# Nanobody variants against a SUMO2-like protein

The target is small ubiquitin-related modifier 2-like, from Oleaceae.

Target sequence: MAVNSNGKRPLEMPIDHPKIKLCIKTQDGDEVYYRVRRDRKIHSLLMAYCKEKNFEYEVMRFVYDGRRLDVKKTPDEIGMEDEDSIDAFTHGSGGGYLTMTLG

Starting nanobody, numbered sequentially rather than by an antibody scheme: QVQLQESGGGLVQAGGSLRLSCKASGIILSDYLTTWYRQAPGKERELVALILSDGSDGTVDSVKGRFTISRDNVQNTVYLEMNNLKPEDTAVYYCNAALLDDTERYWGQGTQVTVSS

Backbone model:
């Protein structure tokens, strides 16, 4: 078994993975702030958000930087930075959003 | 038998600090989503903070920058550090542990936090 470079054994551990701050914003203005591990798939965060807000995950759409979020990727793989936001809205609620093009 | 036991509540003046603990037996909290909720008299129970099995955590806007959730895997305990407490933080605080697939969910009995002006 290894230890980290300041321990005396070769590192095969871990352990303290830096987190980044992300915000998930709903279309009604609610915000939840997270400190997330950069090396874990974002899917678990999104499911936890939905479970605790009592949203049904399957009807939600998540957008980052104007693109549909690939939930199987980690924040590092997506290129997320500290203080970034994820926009969350219900699938099929886009009519109100799209009507702004008339004005 | 699964049990969650909250502790650390009490009476504190505005601006003060408390640390709540949720100690688990019968489950290992690092396998669960652990959540703090609170409920003030006459109000609906509301989410305060959560921590995932992988250690990612979140807080709601109303406590951002004041509350911090953490987990000690050796003690099998989740903490809520509450700083700069305000009278509107007065509530019973509940610990909850759940699997994401909804097959298991456990509640503690709650701990009272009272913040006086």
């Amino acid at each position: 078994m290894a230890v980290n470079s300041n321990g005396k054994r070769p590192l095969e551990m871990p352990i303290d993975h830096p987190k980044i701050k992300l915000c998930i914003k709903t279309q009604d203005g609610d915000e939840v702030y997270y400190r997330v591990r950069r090396d874990r798939k974002i899917h678990s965060l999104l499911m936890a958000y939905c479970k605790e807000k009592n949203f049904e995950y399957e009807v939600m759409r998540f957008v980052y930087d104007g693109r549909r979020l690939d939930v199987k990727k980690t924040p590092d793989e997506i290129g997320m930075e500290d203080e970034d936001s994820i926009d969350a809205f219900t699938h099929g609620s886009g009519g109100g959003y799209l009507t702004m093009t008339l004005g | 038998q699964v049990q969650l036991q909250e502790s650390g509540g009490g009476l504190v003046q505005a601006g003060g600090s408390l640390r709540l603990s949720c100690k688990a037996s019968g489950i290992i909290l690092s396998d669960y989503l652990t959540t703090w909720y609170r409920q003030a008299p006459g109000k609906e129970r509301e989410l305060v903070a959560l921590i995932l099995s992988d250690g990612s955590d979140g807080t709601v806007d109303s406590v951002k920058g004041r509350f911090t959730i953490s987990r000690d895997n050796v003690q099998n305990t989740v903490y809520l550090e509450m700083n700069n407490l305000k009278p509107e933080d007065t509530a019973v605080y509940y610990c909850n542990a759940a699997l994401l697939d909804d097959t298991e969910r456990y509640w503690g009995q709650g701990t009272q936090v009272t913040v006086s002006s």

All structures and outcomes here are computed predictions about the interface, not measurements.

## CDR2 and the target's strands

Binder Gly58, in CDR2, only grazes the target's Tyr33 and Tyr34. What happens with the change Gly58 to Val?

Prediction: The variant is far less likely to bind, by the model, and has no reliable pose. A branched side chain may not fit so close to the target's strand.

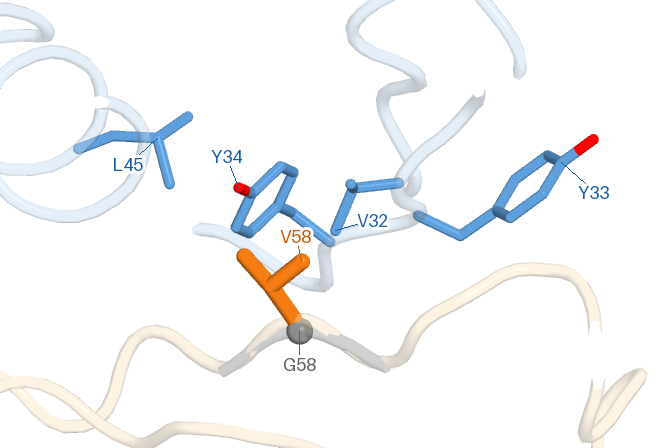
Gly58 to Val, overlaid on the earlier pose near target Tyr33 and Tyr34, with the old side chain gray, the new one orange and target residues blue. Dashes in these pictures mark polar contacts in a single prediction; some don't hold up in repeat predictions, and the text doesn't count them.

Binder Asp57 forms salt bridges with target Lys19 and Arg35, and also packs against Arg35 and hydrogen-bonds to it backbone to backbone. How does Asp57 to Glu fare?

Prediction: Predicted binding is weaker, and the pose is uncertain. The charge is unchanged, so the extra methylene may put the carboxylate in a less useful place.

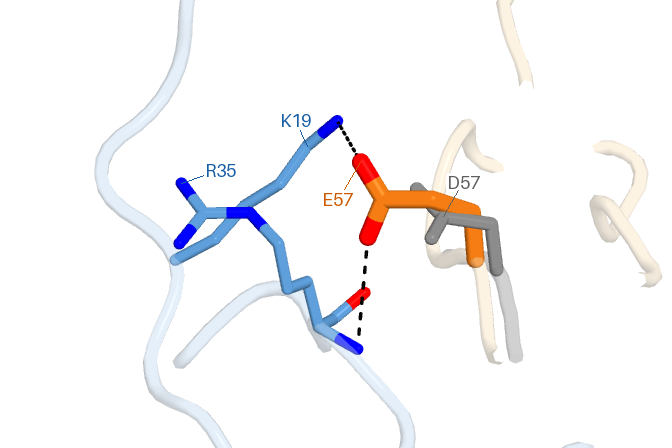
Asp57 to Glu, with target Lys19 and Arg35.

Binder Thr59 shares a backbone hydrogen bond with target Tyr33. What does Thr59 to Lys do?

Prediction: Predicted affinity rises, and this variant becomes the incumbent, the design on which the next change is made. Lys59 keeps the backbone bond, and binder Leu100 in CDR3 now packs against target Met47. The lysine adds no contact of its own, so the cause is unclear.

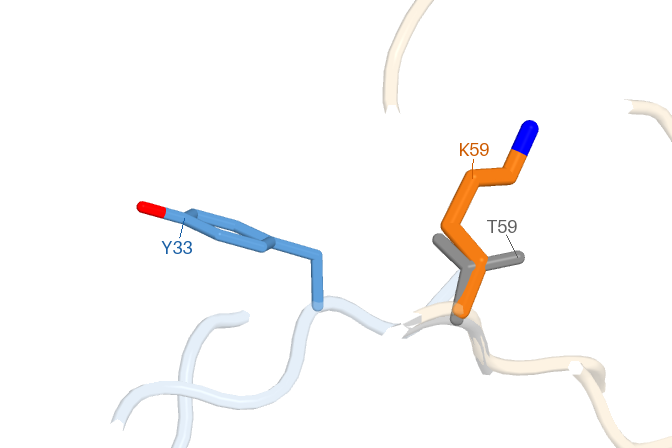
Thr59 to Lys, with target Tyr33.

Binder Asp57 still pairs with target Lys19 and Arg35. What follows from Asp57 to Tyr?

Prediction: The change is predicted to diminish binding sharply, and no convincing complex emerges. Tyrosine cannot form salt bridges, and in this setting its ring apparently offers too little in exchange.

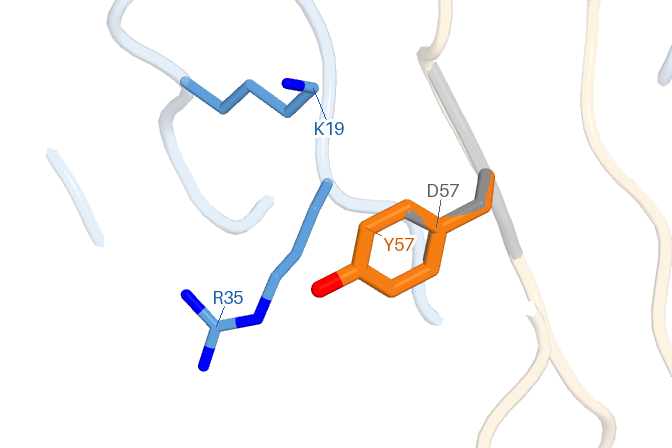
Asp57 to Tyr, with target Lys19 and Arg35.

Binder Lys59 holds target Tyr33 through its backbone. What is the effect of Lys59 to Leu?

Prediction: Predicted affinity falls steeply, with no dependable pose. Leucine has the same backbone groups, so its shorter, forked, uncharged side chain presumably suits this spot less well.

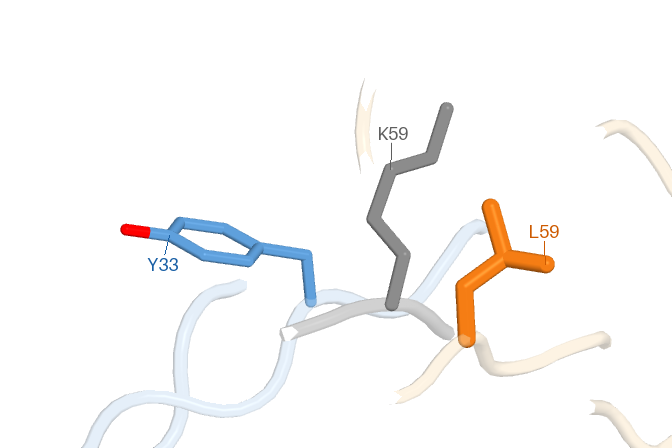
Lys59 to Leu, with target Tyr33.

Binder Asp57 contacts target Lys19 and Arg35, Lys59 bonds to target Tyr33, and Ala98 in CDR3 brushes target Lys51. What if Asp57 to Ala, Lys59 to Thr and Ala98 to Ile come together?

Prediction: The model finds this variant much less likely to bind and cannot place it with confidence. Removing the salt bridges is a plausible cause, but the three changes cannot be separated here.

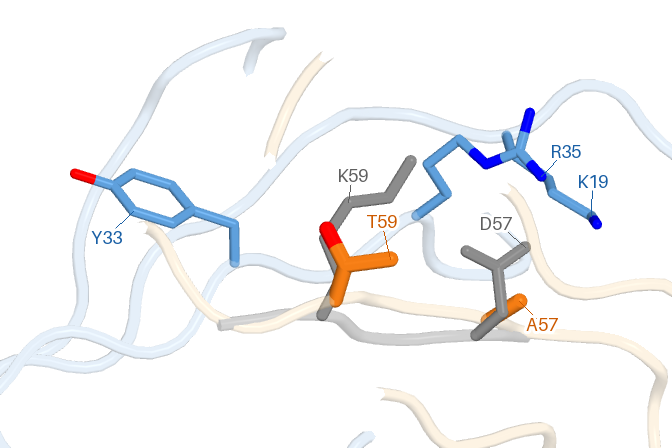
Asp57 to Ala and Lys59 to Thr, overlaid on the earlier pose with target Lys19, Tyr33 and Arg35.

The backbone of binder Gly55, in CDR2, hydrogen-bonds to target Lys19. How does Gly55 to Ser compare with the incumbent?

Prediction: Predicted binding is much weaker. Ser55 retains that bond, so the contacts do not explain the drop. The loop may need a backbone shape that glycine adopts more easily.

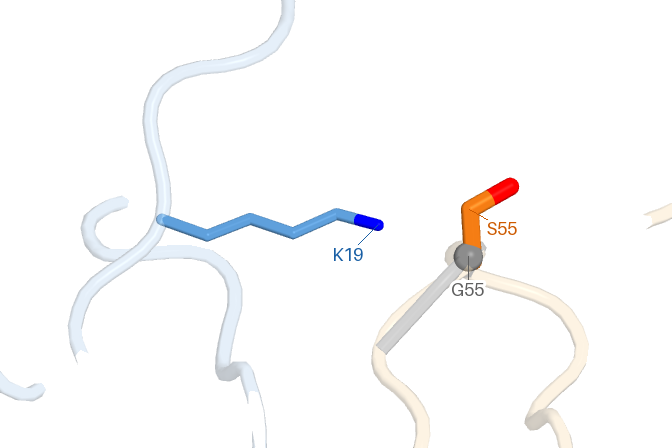
Gly55 to Ser, with target Lys19.

Binder Gly58 lies lightly against target Tyr33 and Tyr34. What comes of Gly58 to Ser?

Prediction: Predicted affinity falls a long way, and the pose is unreliable. Since serine and valine both do badly, the position probably needs glycine's small size or flexibility. The incumbent still differs from the start only by Lys59.

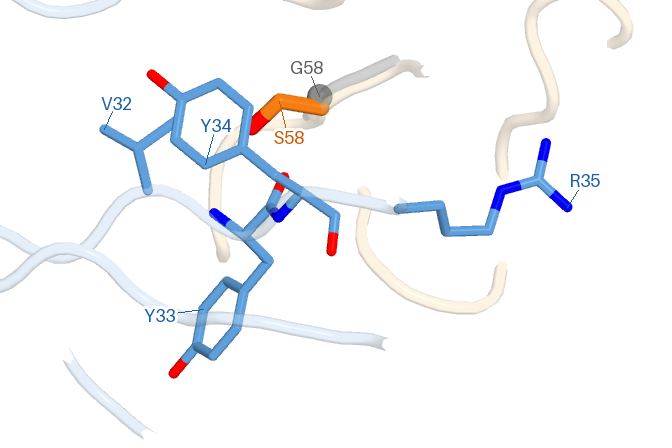
Gly58 to Ser, overlaid on the earlier pose beside target Val32 to Arg35.

## Across the target's helix and strands

In the incumbent, binder Leu50 in CDR2 makes only slight contact with target Tyr34. What does Leu50 to Met bring?

Prediction: This change is predicted to boost binding and is carried forward. Met50 packs against Tyr34 on the target's strand and against Ala48 and Glu52 on its helix. The longer, unbranched side chain probably fills the space between the two better.

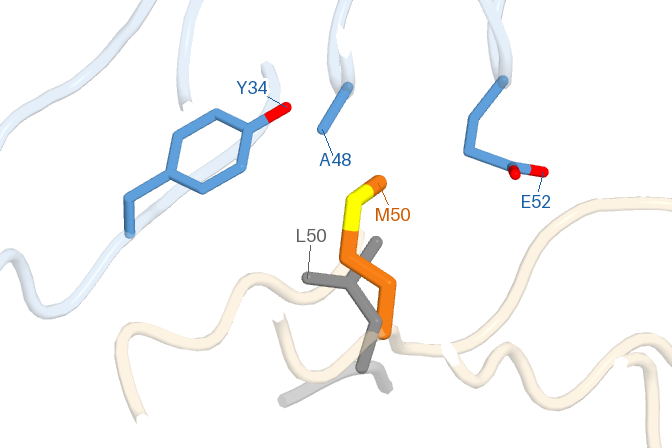
Leu50 to Met, with target Tyr34, Ala48 and Glu52.

With Met50 in place, binder Asp57 holds target Arg35 by a salt bridge, packing and a backbone bond. How does Asp57 to Tyr do here?

Prediction: Predicted binding is far weaker, with no trustworthy pose. Met50 apparently does not make up for losing the charge pair.

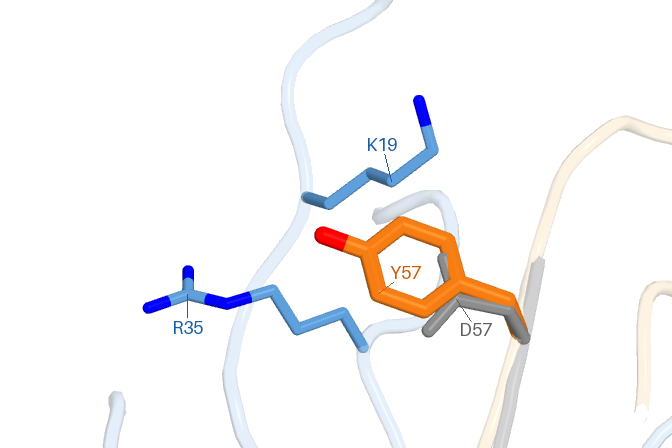
Asp57 to Tyr in the Met50 design, with target Lys19 and Arg35.

Binder Ala98 scarcely reaches target Lys51. What does Ala98 to Ile do by itself?

Prediction: Predicted binding is stronger, making this the incumbent. Ile98 packs against Lys51, as does binder Leu33, and the backbone of binder Leu100 gains a hydrogen bond to it. Binder Asp102 loses its salt bridge to Lys51, binder Arg105 no longer sits close to that like charge, and binder Leu52 stops packing on target Ser44.

Lysine's long hydrocarbon stem is a good surface for a nonpolar partner, which may explain the gain. The result also suggests that Ile98 was not the problem in the earlier triple change.

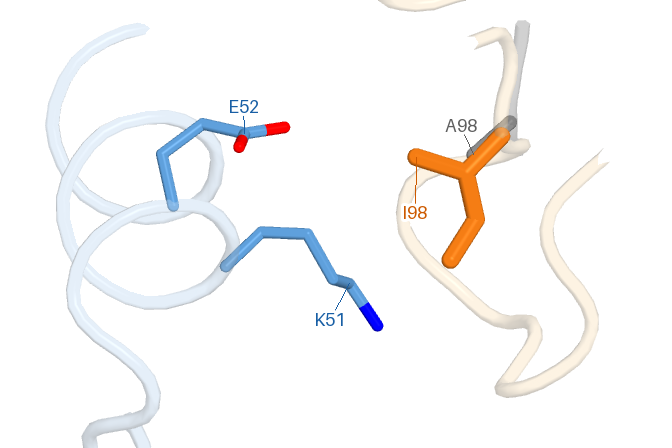
Ala98 to Ile, with target Lys51 and Glu52.

Binder Asp57 keeps the same contacts with target Arg35. What is the result of Asp57 to Tyr now that Ile98 is present?

Prediction: The variant is much less likely to bind, by the model, and its placement is uncertain. Extra packing at the helix does not seem to help tyrosine at the strand.

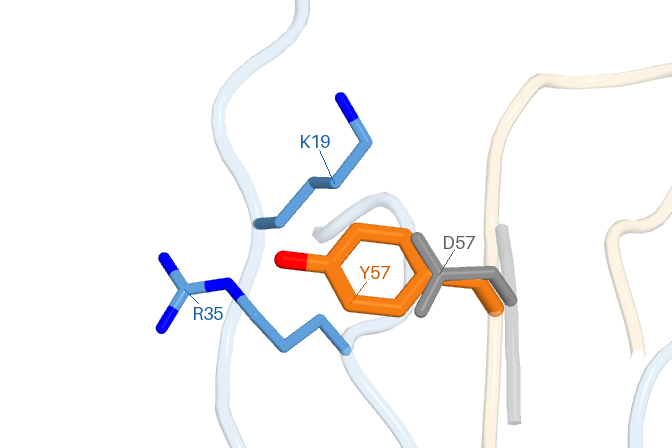
Asp57 to Tyr in the Ile98 design, with target Lys19 and Arg35.

Starting from the same pairing of binder Asp57 with target Arg35, what about Asp57 to Phe?

Prediction: Predicted affinity drops sharply, without a credible pose. Phenylalanine lacks tyrosine's hydroxyl, so that group is unlikely to be the obstacle. With these neighbours, a ring seems a poor trade for the acid.

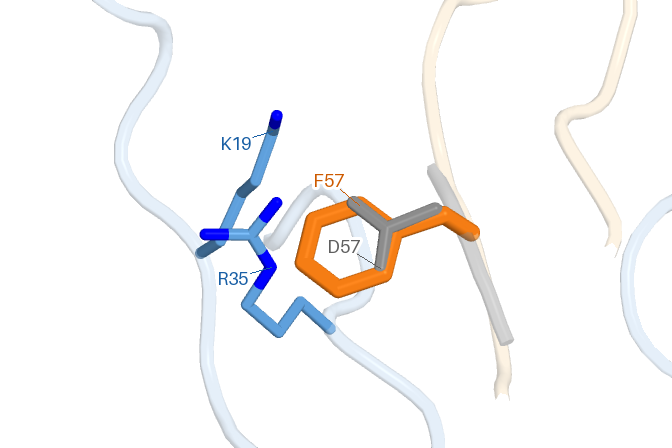
Asp57 to Phe, overlaid on the earlier pose with target Lys19 and Arg35.

Binder Met50 rests against target Tyr34 and Glu52. How does Met50 to Asn turn out?

Prediction: The change is predicted to diminish binding greatly, leaving the pose in doubt. A short polar amide probably cannot supply the nonpolar packing of methionine or even leucine.

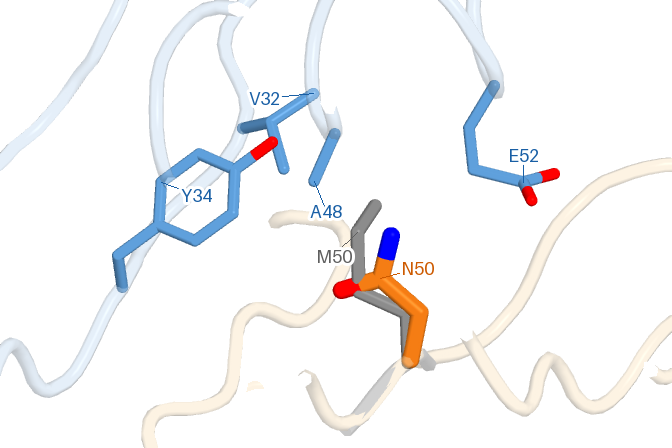
Met50 to Asn, overlaid on the earlier pose with target Val32, Tyr34, Ala48 and Glu52.

## CDR2 beside target Tyr33 and Arg35

Binder Asp57 pairs with target Arg35, Lys59 bonds to the backbone of target Tyr33, and Glu104 in CDR3 has no lasting target contact. What happens when Asp57 to Tyr, Lys59 to Trp and Glu104 to Ile are combined?

Prediction: Predicted affinity rises, and all three changes join the incumbent. Both backbone bonds survive. Tyr57 packs against target Lys19 and Arg35, while Trp59 spreads over target Lys21, Tyr33, Tyr34 and Arg35. Binder Ser56 gains packing on target Val36, binder Gly55 loses its bond to Lys19, and Ile104 makes no steady contact.

Aromatic rings can lie well against lysine and arginine side chains, and two together may replace what the salt bridge supplied. Tyr57 does badly alone, so it seems to need its new company, though no single change can take the credit.

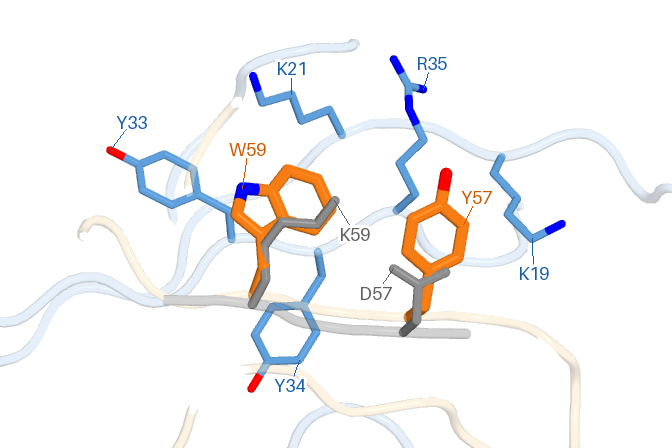
Asp57 to Tyr and Lys59 to Trp, with target Lys19, Lys21, Tyr33, Tyr34 and Arg35.

Binder Trp59 covers target Lys21, Tyr33, Tyr34 and Arg35. What does Trp59 to Ile do?

Prediction: Predicted binding is much weaker. Ile59 keeps only the backbone bond to Tyr33. Binder Tyr57 also loses its packing on target Lys19, and binder Asp61 its hydrogen bond to Tyr33. As with leucine earlier, a nonpolar side chain is not enough, and the broad indole ring probably both covers the strand and supports Tyr57.

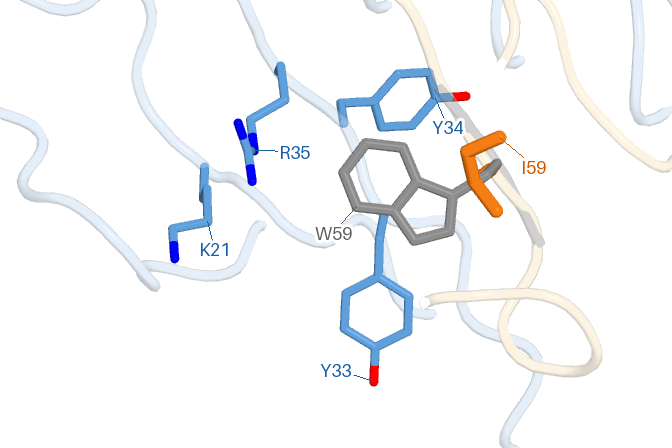
Trp59 to Ile, with target Lys21, Tyr33, Tyr34 and Arg35.

## CDR1 and the target's helix

Binder Thr35 hydrogen-bonds to target Glu52 and packs against it. How does Thr35 to Lys fare?

Prediction: By the model, this variant is far less likely to bind. Lys35 forms a salt bridge with Glu52, but binder Leu33 loses its packing on target Lys51 and Glu52, and binder Met50 loses target Ala48. The long side chain probably crowds a snug site, costing more than the charge pair returns.

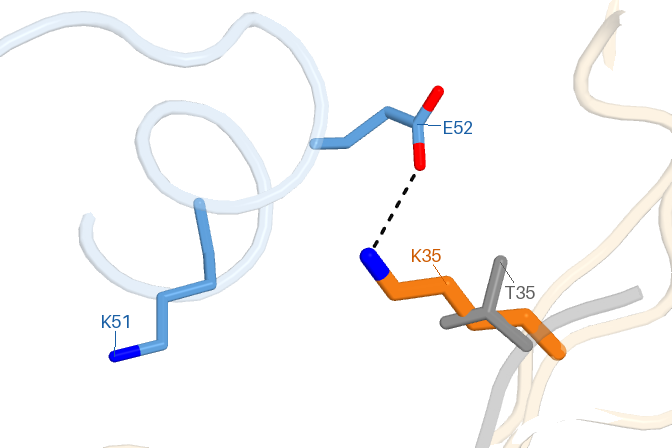
Thr35 to Lys, with target Lys51 and Glu52.

Binder Leu33 sits against target Ala48, Lys51 and Glu52. What follows from Leu33 to Trp?

Prediction: Predicted affinity falls markedly. Trp33 touches Ala48 and Lys51 but not Glu52. Binder Met50 loses target Ala48, binder Asp54 its backbone hydrogen bond to target Arg37, and binder Tyr57 its packing on target Lys19. Losses so widely spread suggest that the bulky ring shifts the whole binder.

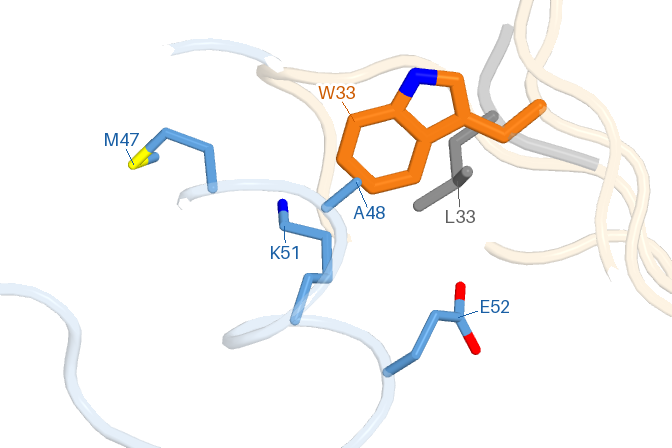
Leu33 to Trp, with target Met47, Ala48, Lys51 and Glu52.

## The whole interface

Which design comes out best overall?

Prediction: The incumbent carrying Leu50 to Met, Asp57 to Tyr, Thr59 to Trp, Ala98 to Ile and Glu104 to Ile. Its predicted binding is far stronger than the starting design's, and its interface is modelled with confidence.

Final sequence: QVQLQESGGGLVQAGGSLRLSCKASGIILSDYLTTWYRQAPGKERELVAMILSDGSYGWVDSVKGRFTISRDNVQNTVYLEMNNLKPEDTAVYYCNAILLDDTIRYWGQGTQVTVSS

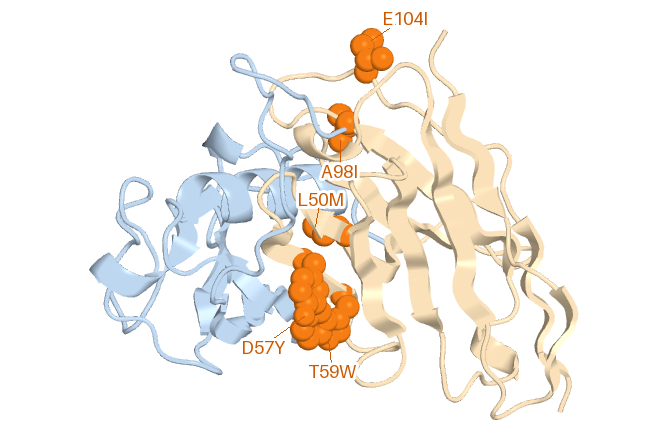
The final complex, with the target pale blue, the binder pale orange and the side chains that differ from the start as orange spheres.

What does this target want from a binder?

Along the target's strand, the predictions favor backbone hydrogen bonds from binder positions 57 and 59 to Arg35 and Tyr33, with Tyr57 and Trp59 together covering the nearby side chains. Without Trp59, aspartate is the best residue tried at 57. Glycine is preferred at binder positions 55 and 58.

At the target's helix, they favor moderately sized nonpolar side chains, namely binder Leu33, Met50, Ile98 and Leu100, against Ala48, Lys51 and their neighbours. Target Glu52 is met by hydrogen bonds from binder Thr35 and Tyr37 and a salt bridge from binder Arg105. Ile104 has no demonstrated role.

The predictions argue against replacing either glycine, a lone aromatic at 57, leucine or isoleucine at 59, a short polar residue at 50, and extra bulk at 33 or 35, even when it brings a salt bridge.